The target was a DNA-binding transcriptional regulator of the Cro family from Francisella, or possibly one domain of that protein.

Target sequence: MYGKMTQQQLVNLFGKQKKISDVIFRKKSAVSQWGKTGVPADCQRIFYYMTNGKLIPSPDVPYVPIEEIQQLLKDKGVI

The starting design was a 71-residue minibinder with three helices: SLISTIPSLDESNIAIGMFLAVLGQAILARRTGERRPRRSRFFRRLYRRAKRIFKKQKLPPSLIEVLDALI

Backbone model:
Amino acid sequence: MYGKMTQQQLVNLFGKQKKISDVIFRKKSAVSQWGKTGVPADCQRIFYYMTNGKLIPSPDVPYVPIEEIQQLLKDKGVI
Amino acid sequence: SLISTIPSLDESNIAIGMFLAVLGQAILARRTGERRPRRSRFFRRLYRRAKRIFKKQKLPPSLIEVLDALI
Repeated sequence: MYGKMTQQQLVNLFGKQKKISDVIFRKKSAVSQWGKTGVPADCQRIFYYMTNGKLIPSPDVPYVPIEEIQQLLKDKGVI
Repeated sequence: SLISTIPSLDESNIAIGMFLAVLGQAILARRTGERRPRRSRFFRRLYRRAKRIFKKQKLPPSLIEVLDALI
């Protein structure tokens, strides 16, 4: 469960596959295929950030934690 | 903080997420030697959309400058 991002988890949060596909500029049919093929790594990273860490990428998908980005921005005086 | 304690899927939180996604990808690319987001049509679209929303919300331009330097 932890660190496994699925199409169903995204549907639970966004409500509809169309809303998911709109966020990433893709056709709904691409999102529909994720139920069988899994969510692509690039998309898992994007949705990790868009859900503010509520959905975490699968263990084999490398990503930069939100906390690390926030620290970078703090170090540069932006936040 | 920039983000509330309860996740929200409104336009502002999605735009913050888009911004973080581009920045996170830029950092990841530098660490791995992979393609930077400025070379990706997808990440450029994401970046432009986030910038448009941030401008509407009057967020500080120094944030945009950091992102431009990193992507």

The site was a largely nonpolar surface, formed by the target's helical residues I24, I46, Y49, M50, I69, L72 and L73 and loop residues such as F25, P62, V64 and V78. The target's charged R45 and E68 also lay within it. All structures and binding effects described here were computed, not measured. Each mutant was built on the best design so far, called the reference, and compared with it. Mutations always refer to the binder.

## Mutant 1: L2F, I27V, L28Y

The binder's L2 lay against target I79. On its first helix, I27 touched target V64 and L72, and L28 touched target R45 and P62. In terms of predicted binding, the three mutations together were an improvement, and this mutant became the reference.

Y28 kept both old partners and added target Y63 and V64, V27 rested on target V64 and I69, and F2 had no stable partner. The broad tyrosine ring plausibly covered more of the target's loop, although its share of the gain was not isolated.

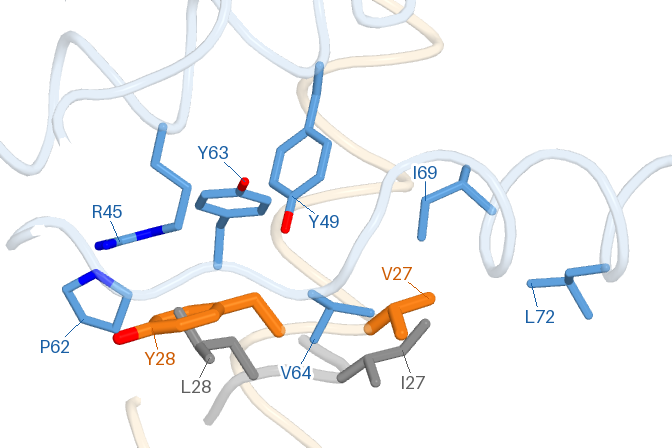
L28Y and I27V near target R45, P62, Y63, V64 and I69, with old side chains gray, new ones orange and target residues blue. Throughout, dashed lines are the polar contacts of just the one model drawn; a bond that most other predictions lack is treated as absent in the text.

## Mutant 2: I6M

I6, in the binder's opening loop, only grazed target L13. The modelled binding of the I6M variant was stronger than that of the reference, and the mutation was carried forward.

M6 lay against target K54. A flexible, unbranched methionine may have reached the nonpolar stem of that lysine more easily than isoleucine could.

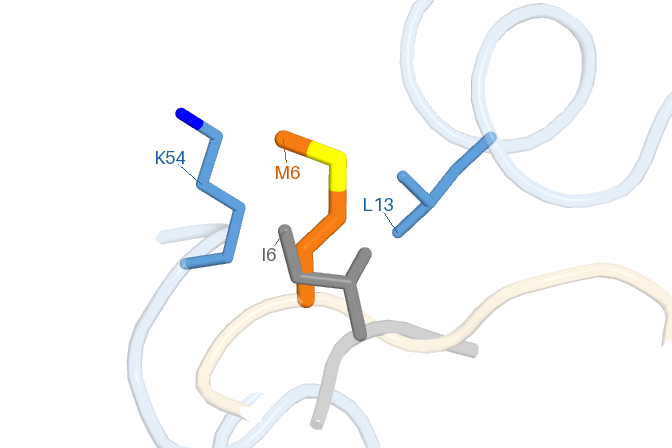
I6M with target L13 and K54.

## Mutant 3: R45Y, L46F, S62W

On the binder's second helix, R45 and L46 both touched target F25, and L46 also met target M50. Binder S62 brushed target V78. Predicted affinity fell sharply, so the reference stood.

Y45 had no lasting contact and F46 moved to target I24, so neither held target F25. W62 reached target V78 and I79, but this apparently could not compensate.

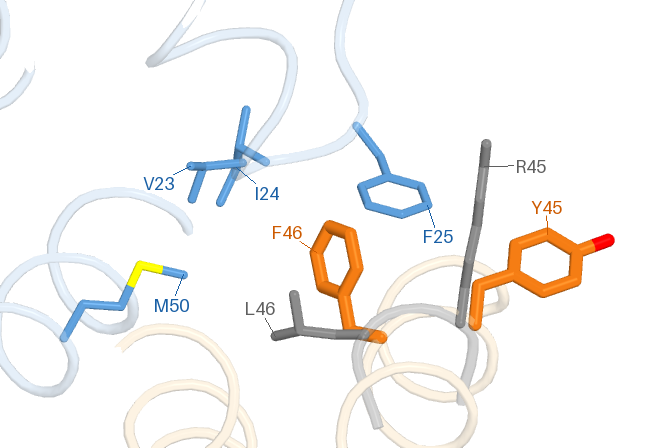
L46F and R45Y near target I24, F25 and M50.

## Mutant 4: G17W

G17, on the binder's first helix, made only glancing contact with target Y49 and M50. The G17W variant showed much poorer computed binding.

W17 pressed on target M50, while binder A21 lost that residue and binder L20 lost target N52. Glycine has no side chain, and probably allowed a close approach that tryptophan obstructed.

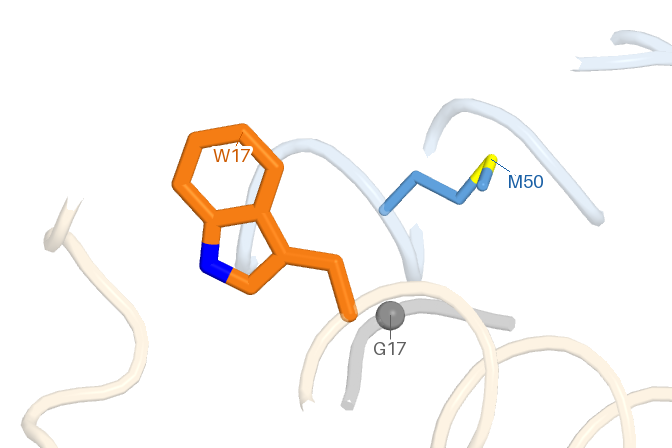
G17W with target M50.

## Mutant 5: L20F

In the reference, binder L20 rested on target N52. Per the model, L20F lowered affinity for the target.

F20 touched target Y49, I66, I69, Q70 and L73, but binder Y28 lost target Y63 and V64. The ring seemed to gain its partners at the expense of packing farther along the helix, so a wider set of contacts did not mean a better fit.

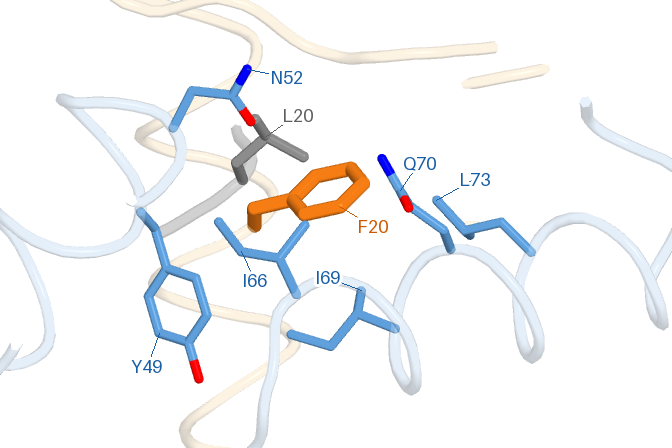
L20F among target Y49, N52, I66, I69, Q70 and L73.

## Mutant 6: G17Y, Y28D, L46V

Binder G17 skimmed target Y49 and M50, Y28 covered target R45 and P62 through V64, and L46 met target F25 and M50. With these mutations in place, the target was predicted to be engaged far worse than by the reference.

The binder could not be placed reliably, so no new contacts could be read. Added bulk at 17, a charge replacing the ring at 28 and a shorter side chain at 46 were all possible causes.

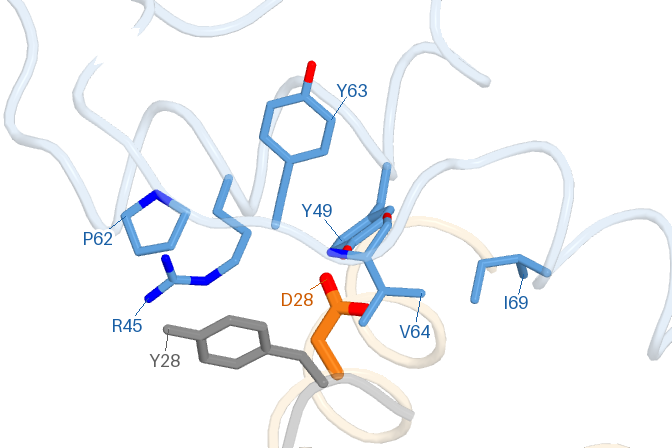
Y28D laid onto the reference pose, near target R45, P62, Y63 and V64.

## Mutant 7: R45K, L63Q

Binder R45 lay on target F25, and L63, on the third helix, touched target L73 and V78. For predicted binding, the pair was a step forward, and this mutant became the reference.

K45 still met target F25, presumably through its nonpolar stem, while Q63 had no regular partner. Binder V66 lost target K76 and V78, which were taken up by binder L70 and L67 respectively, and binder F19 gained target L73. This repacking may explain the gain, though neither mutation was tested alone.

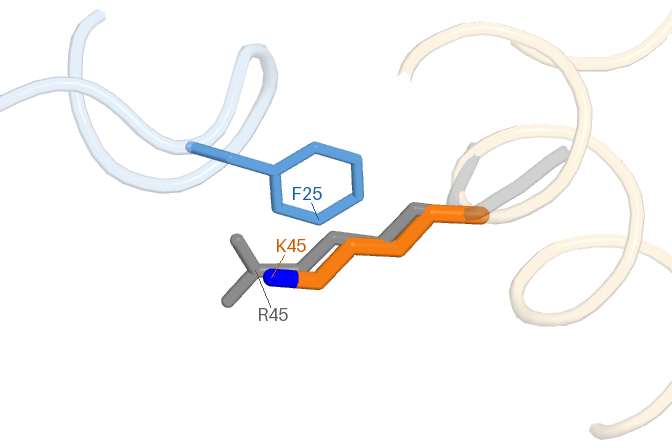
R45K with target F25.

## Mutant 8: L23V, E34P

Binder L23 nestled among target I69, L72 and L73, while E34, in a loop, scarcely touched target R45. This variant's computed binding was far weaker than that of the reference.

V23 no longer reached target L72, and P34 made no steady contact. Valine may have been too short for the patch, or proline may have constrained the loop unfavorably.

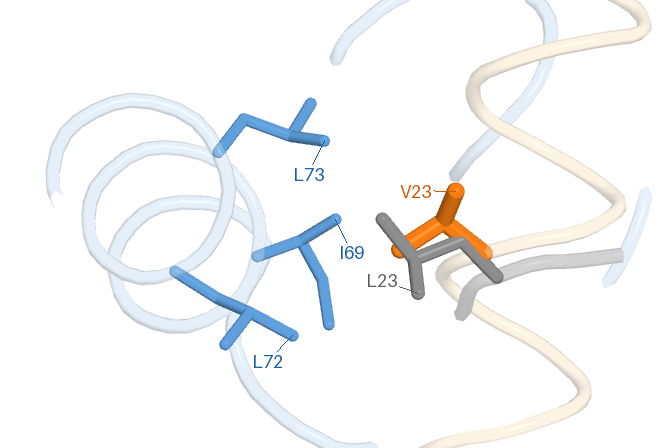
L23V with target I69, L72 and L73.

## Mutant 9: Q25E, L46R

Binder Q25 formed a hydrogen bond with target R45, and L46 lay on target F25 and M50. Predicted affinity went down steeply.

E25 made a salt bridge with target R45, and R46 kept target F25 but lost M50. Each mutation put a charge beside a mostly nonpolar surface, where shedding water was likely to be costly.

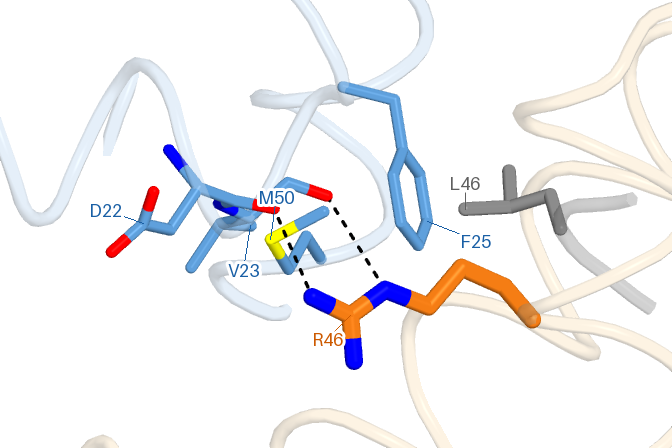
L46R near target D22, V23, F25 and M50.

## Mutant 10: R31E

Binder R31 touched target V64 and formed a salt bridge with target E68. The R31E variant showed poorer predicted binding.

E31 still touched target V64, but now placed a negative charge near target E68. Turning an attraction into a repulsion was the likely cause.

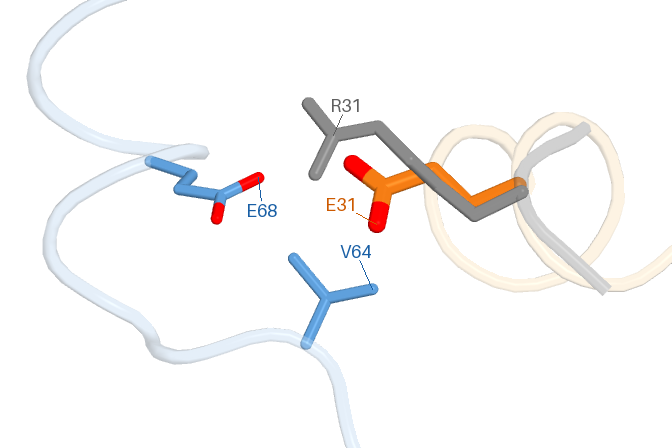
R31E with target V64 and E68.

## Mutant 11: Q25E, F42S, L46R

Binder Q25 was hydrogen-bonded to target R45, F42 sat against target I24, F25 and I46, and L46 touched target F25 and M50. According to the model, the combination greatly lowered affinity.

The binder shifted, leaving S42 just brushing target R26. E25 paired with target R45, and R46 paired with target D42 but approached the like-charged target R26. The salt bridges apparently could not replace the lost nonpolar packing.

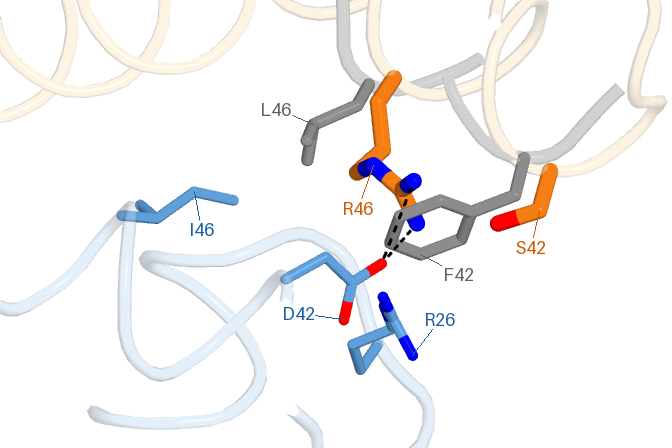
L46R and F42S near target R26, D42 and I46, with the old binder laid onto the new pose.

## Mutant 12: E34D, L46R

Binder E34 made marginal contact with target R45, and L46 covered target F25 and M50. With both mutations in place, modelled engagement of the target was much worse.

The pose changed and D34 had no stable partner. R46 lay on target I46, close to the positive target R26. Repulsion and lost packing made L46R the likelier cause, although it was not isolated.

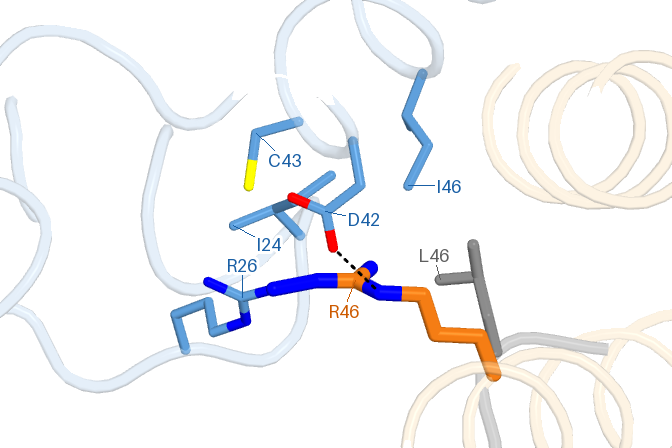
L46R near target I24, R26, D42 and I46, with the old binder laid onto the new pose.

## Mutant 13: P37A, L46R, I53L

Of these binder residues, only L46 held the target steadily, at F25 and M50. In terms of predicted binding, the mutant was a large step backward.

A37 and L53 found no partners, and in a shifted pose R46 again sat on target I46 near target R26. The recurrence suggested that arginine suited this position poorly.

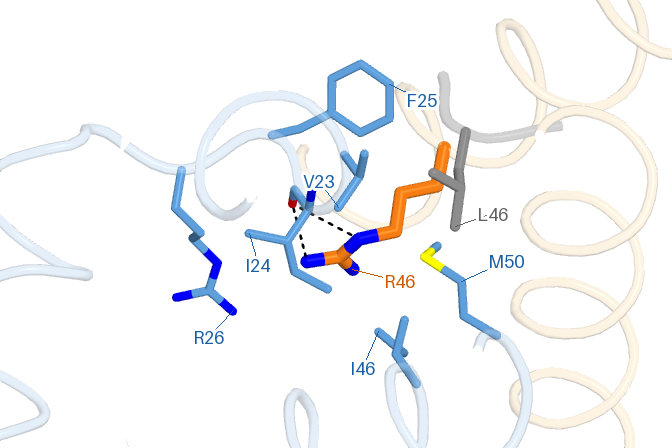
L46R near target F25, R26, I46 and M50.

## Mutant 14: G17A, E34D, K55R

Binder G17 lightly touched target Y49 and M50, E34 grazed target R45, and K55 had no lasting contact. The variant's binding was computed to be far weaker than that of the reference.

A17 met target M50 and the binder moved, while D34 and R55 held nothing steadily. Even a methyl group may have crowded position 17, although the other mutations could have contributed.

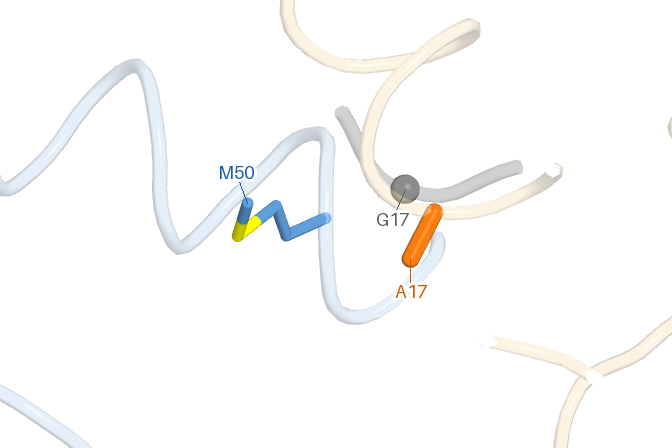
G17A with target M50.

## Mutant 15: Q25E, R38L

Binder Q25 had its hydrogen bond to target R45, whereas R38, in a loop, had no regular partner. Predicted affinity dropped by a wide margin.

E25 formed a salt bridge with target R45, and L38 remained unengaged. The pose shifted, and binder F19, L20 and A21 lost target L73, N52 and M50 respectively, suggesting that the first helix was less well seated.

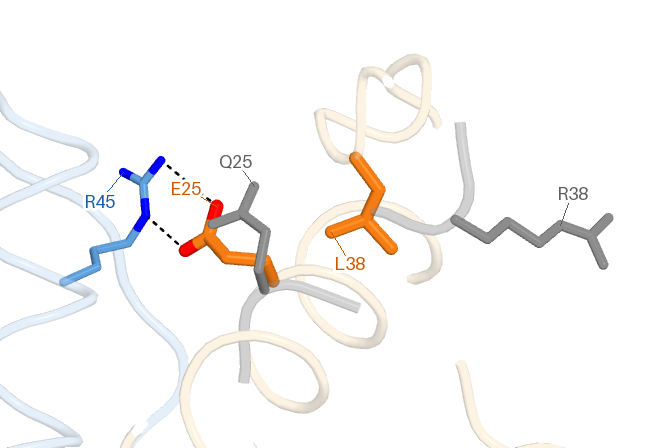
Q25E and R38L with target R45.

## Mutant 16: F42S, A50V

Binder F42 lay against target I24, F25 and I46, while A50 had no steady contact. This variant showed much poorer modelled binding.

In an altered pose, S42 formed a hydrogen bond with target R26, and V50 gained no partner. Loss of the aromatic ring was the more obvious explanation.

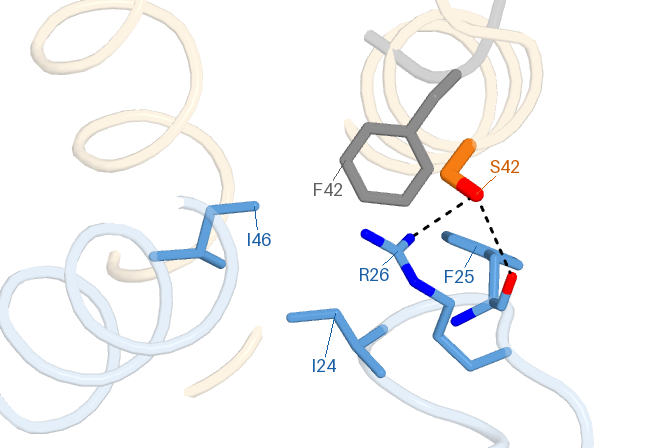
F42S near target I24, F25, R26 and I46.

## Mutant 17: F42S

Here the binder's F42, which spanned target I24, F25 and I46, was changed alone. The model indicated that F42S strongly lowered affinity.

S42 touched target F25 and hydrogen-bonded to target R26, but lost both isoleucines. Binder Q25 also lost its bond to target R45. This mutation was therefore sufficient for a large predicted loss, probably because small, polar serine left a hydrophobic patch uncovered.

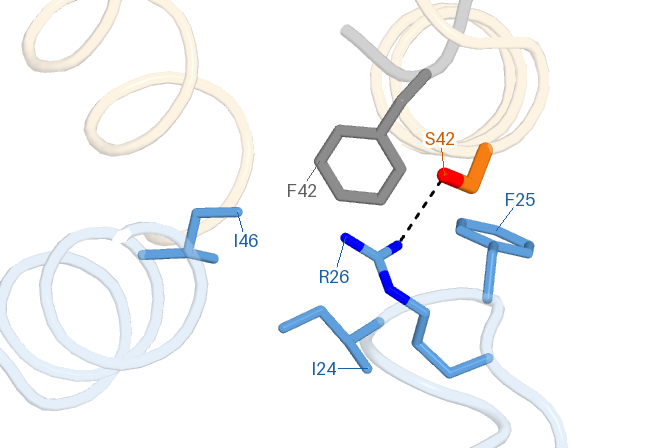
F42S alone, with target I24, F25, R26 and I46.

## Mutant 18: Q25E

Binder Q25, the hydrogen-bond partner of target R45, was likewise changed alone. With Q25E in place, the target was predicted to be engaged far worse than by the reference.

E25 formed a salt bridge with target R45, yet binder L20, A21 and L23 lost target N52, M50 and L72 respectively. The cost of partly burying a carboxylate may have outweighed the attraction. Q25E could thus have accounted for the losses in mutants 9, 11 and 15, leaving the roles of its companions uncertain.

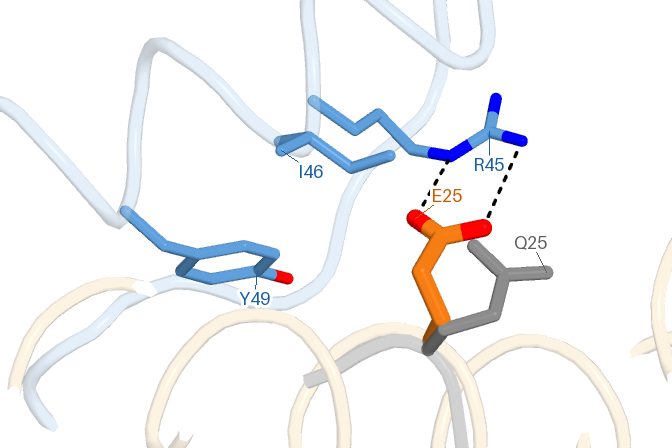
Q25E with target R45, I46 and Y49.

## The resulting design

The best design overall was mutant 7, which carried L2F, I6M, I27V, L28Y, R45K and L63Q. Its predicted binding was far better than that of the starting design, and its interface was modelled with confidence.

Final sequence: SFISTMPSLDESNIAIGMFLAVLGQAVYARRTGERRPRRSRFFRKLYRRAKRIFKKQKLPPSQIEVLDALI

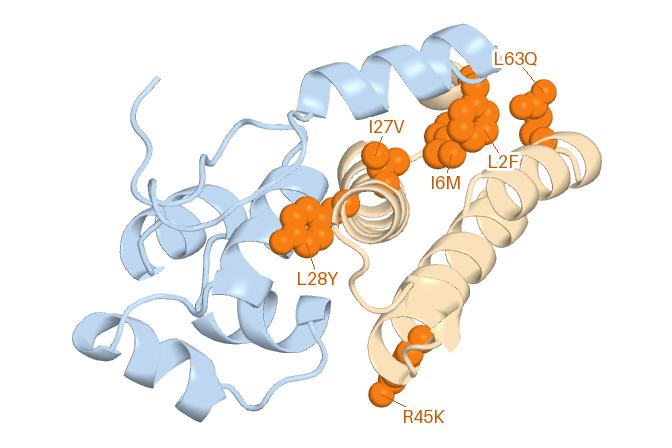
The whole final complex, with the target pale blue, the binder pale orange and side chains that differ from the start as orange spheres.

## What the target wanted

The predictions favored close nonpolar packing by the binder's first two helices. On the first, L23 covered target I69, L72 and L73, with V27 and Y28 along the target loop around V64. On the second, position 42 needed a large hydrophobic side chain such as phenylalanine against target I24, F25 and I46. Leucine at 46 appeared to suit target F25 and M50, although it was never changed alone. At the margins, the predictions favored methionine at binder position 6 and, as a pair, lysine at 45 with glutamine at 63.

The preferred polar partners were a neutral glutamine at binder position 25 for target R45 and a positive arginine at 31 for target E68. The changes to avoid were bulk at 17, an aromatic ring in place of leucine at 20, glutamate at 25 or 31, serine at 42 and probably arginine at 46. New contacts, even salt bridges, did not improve predicted binding when they came at the cost of the central packing.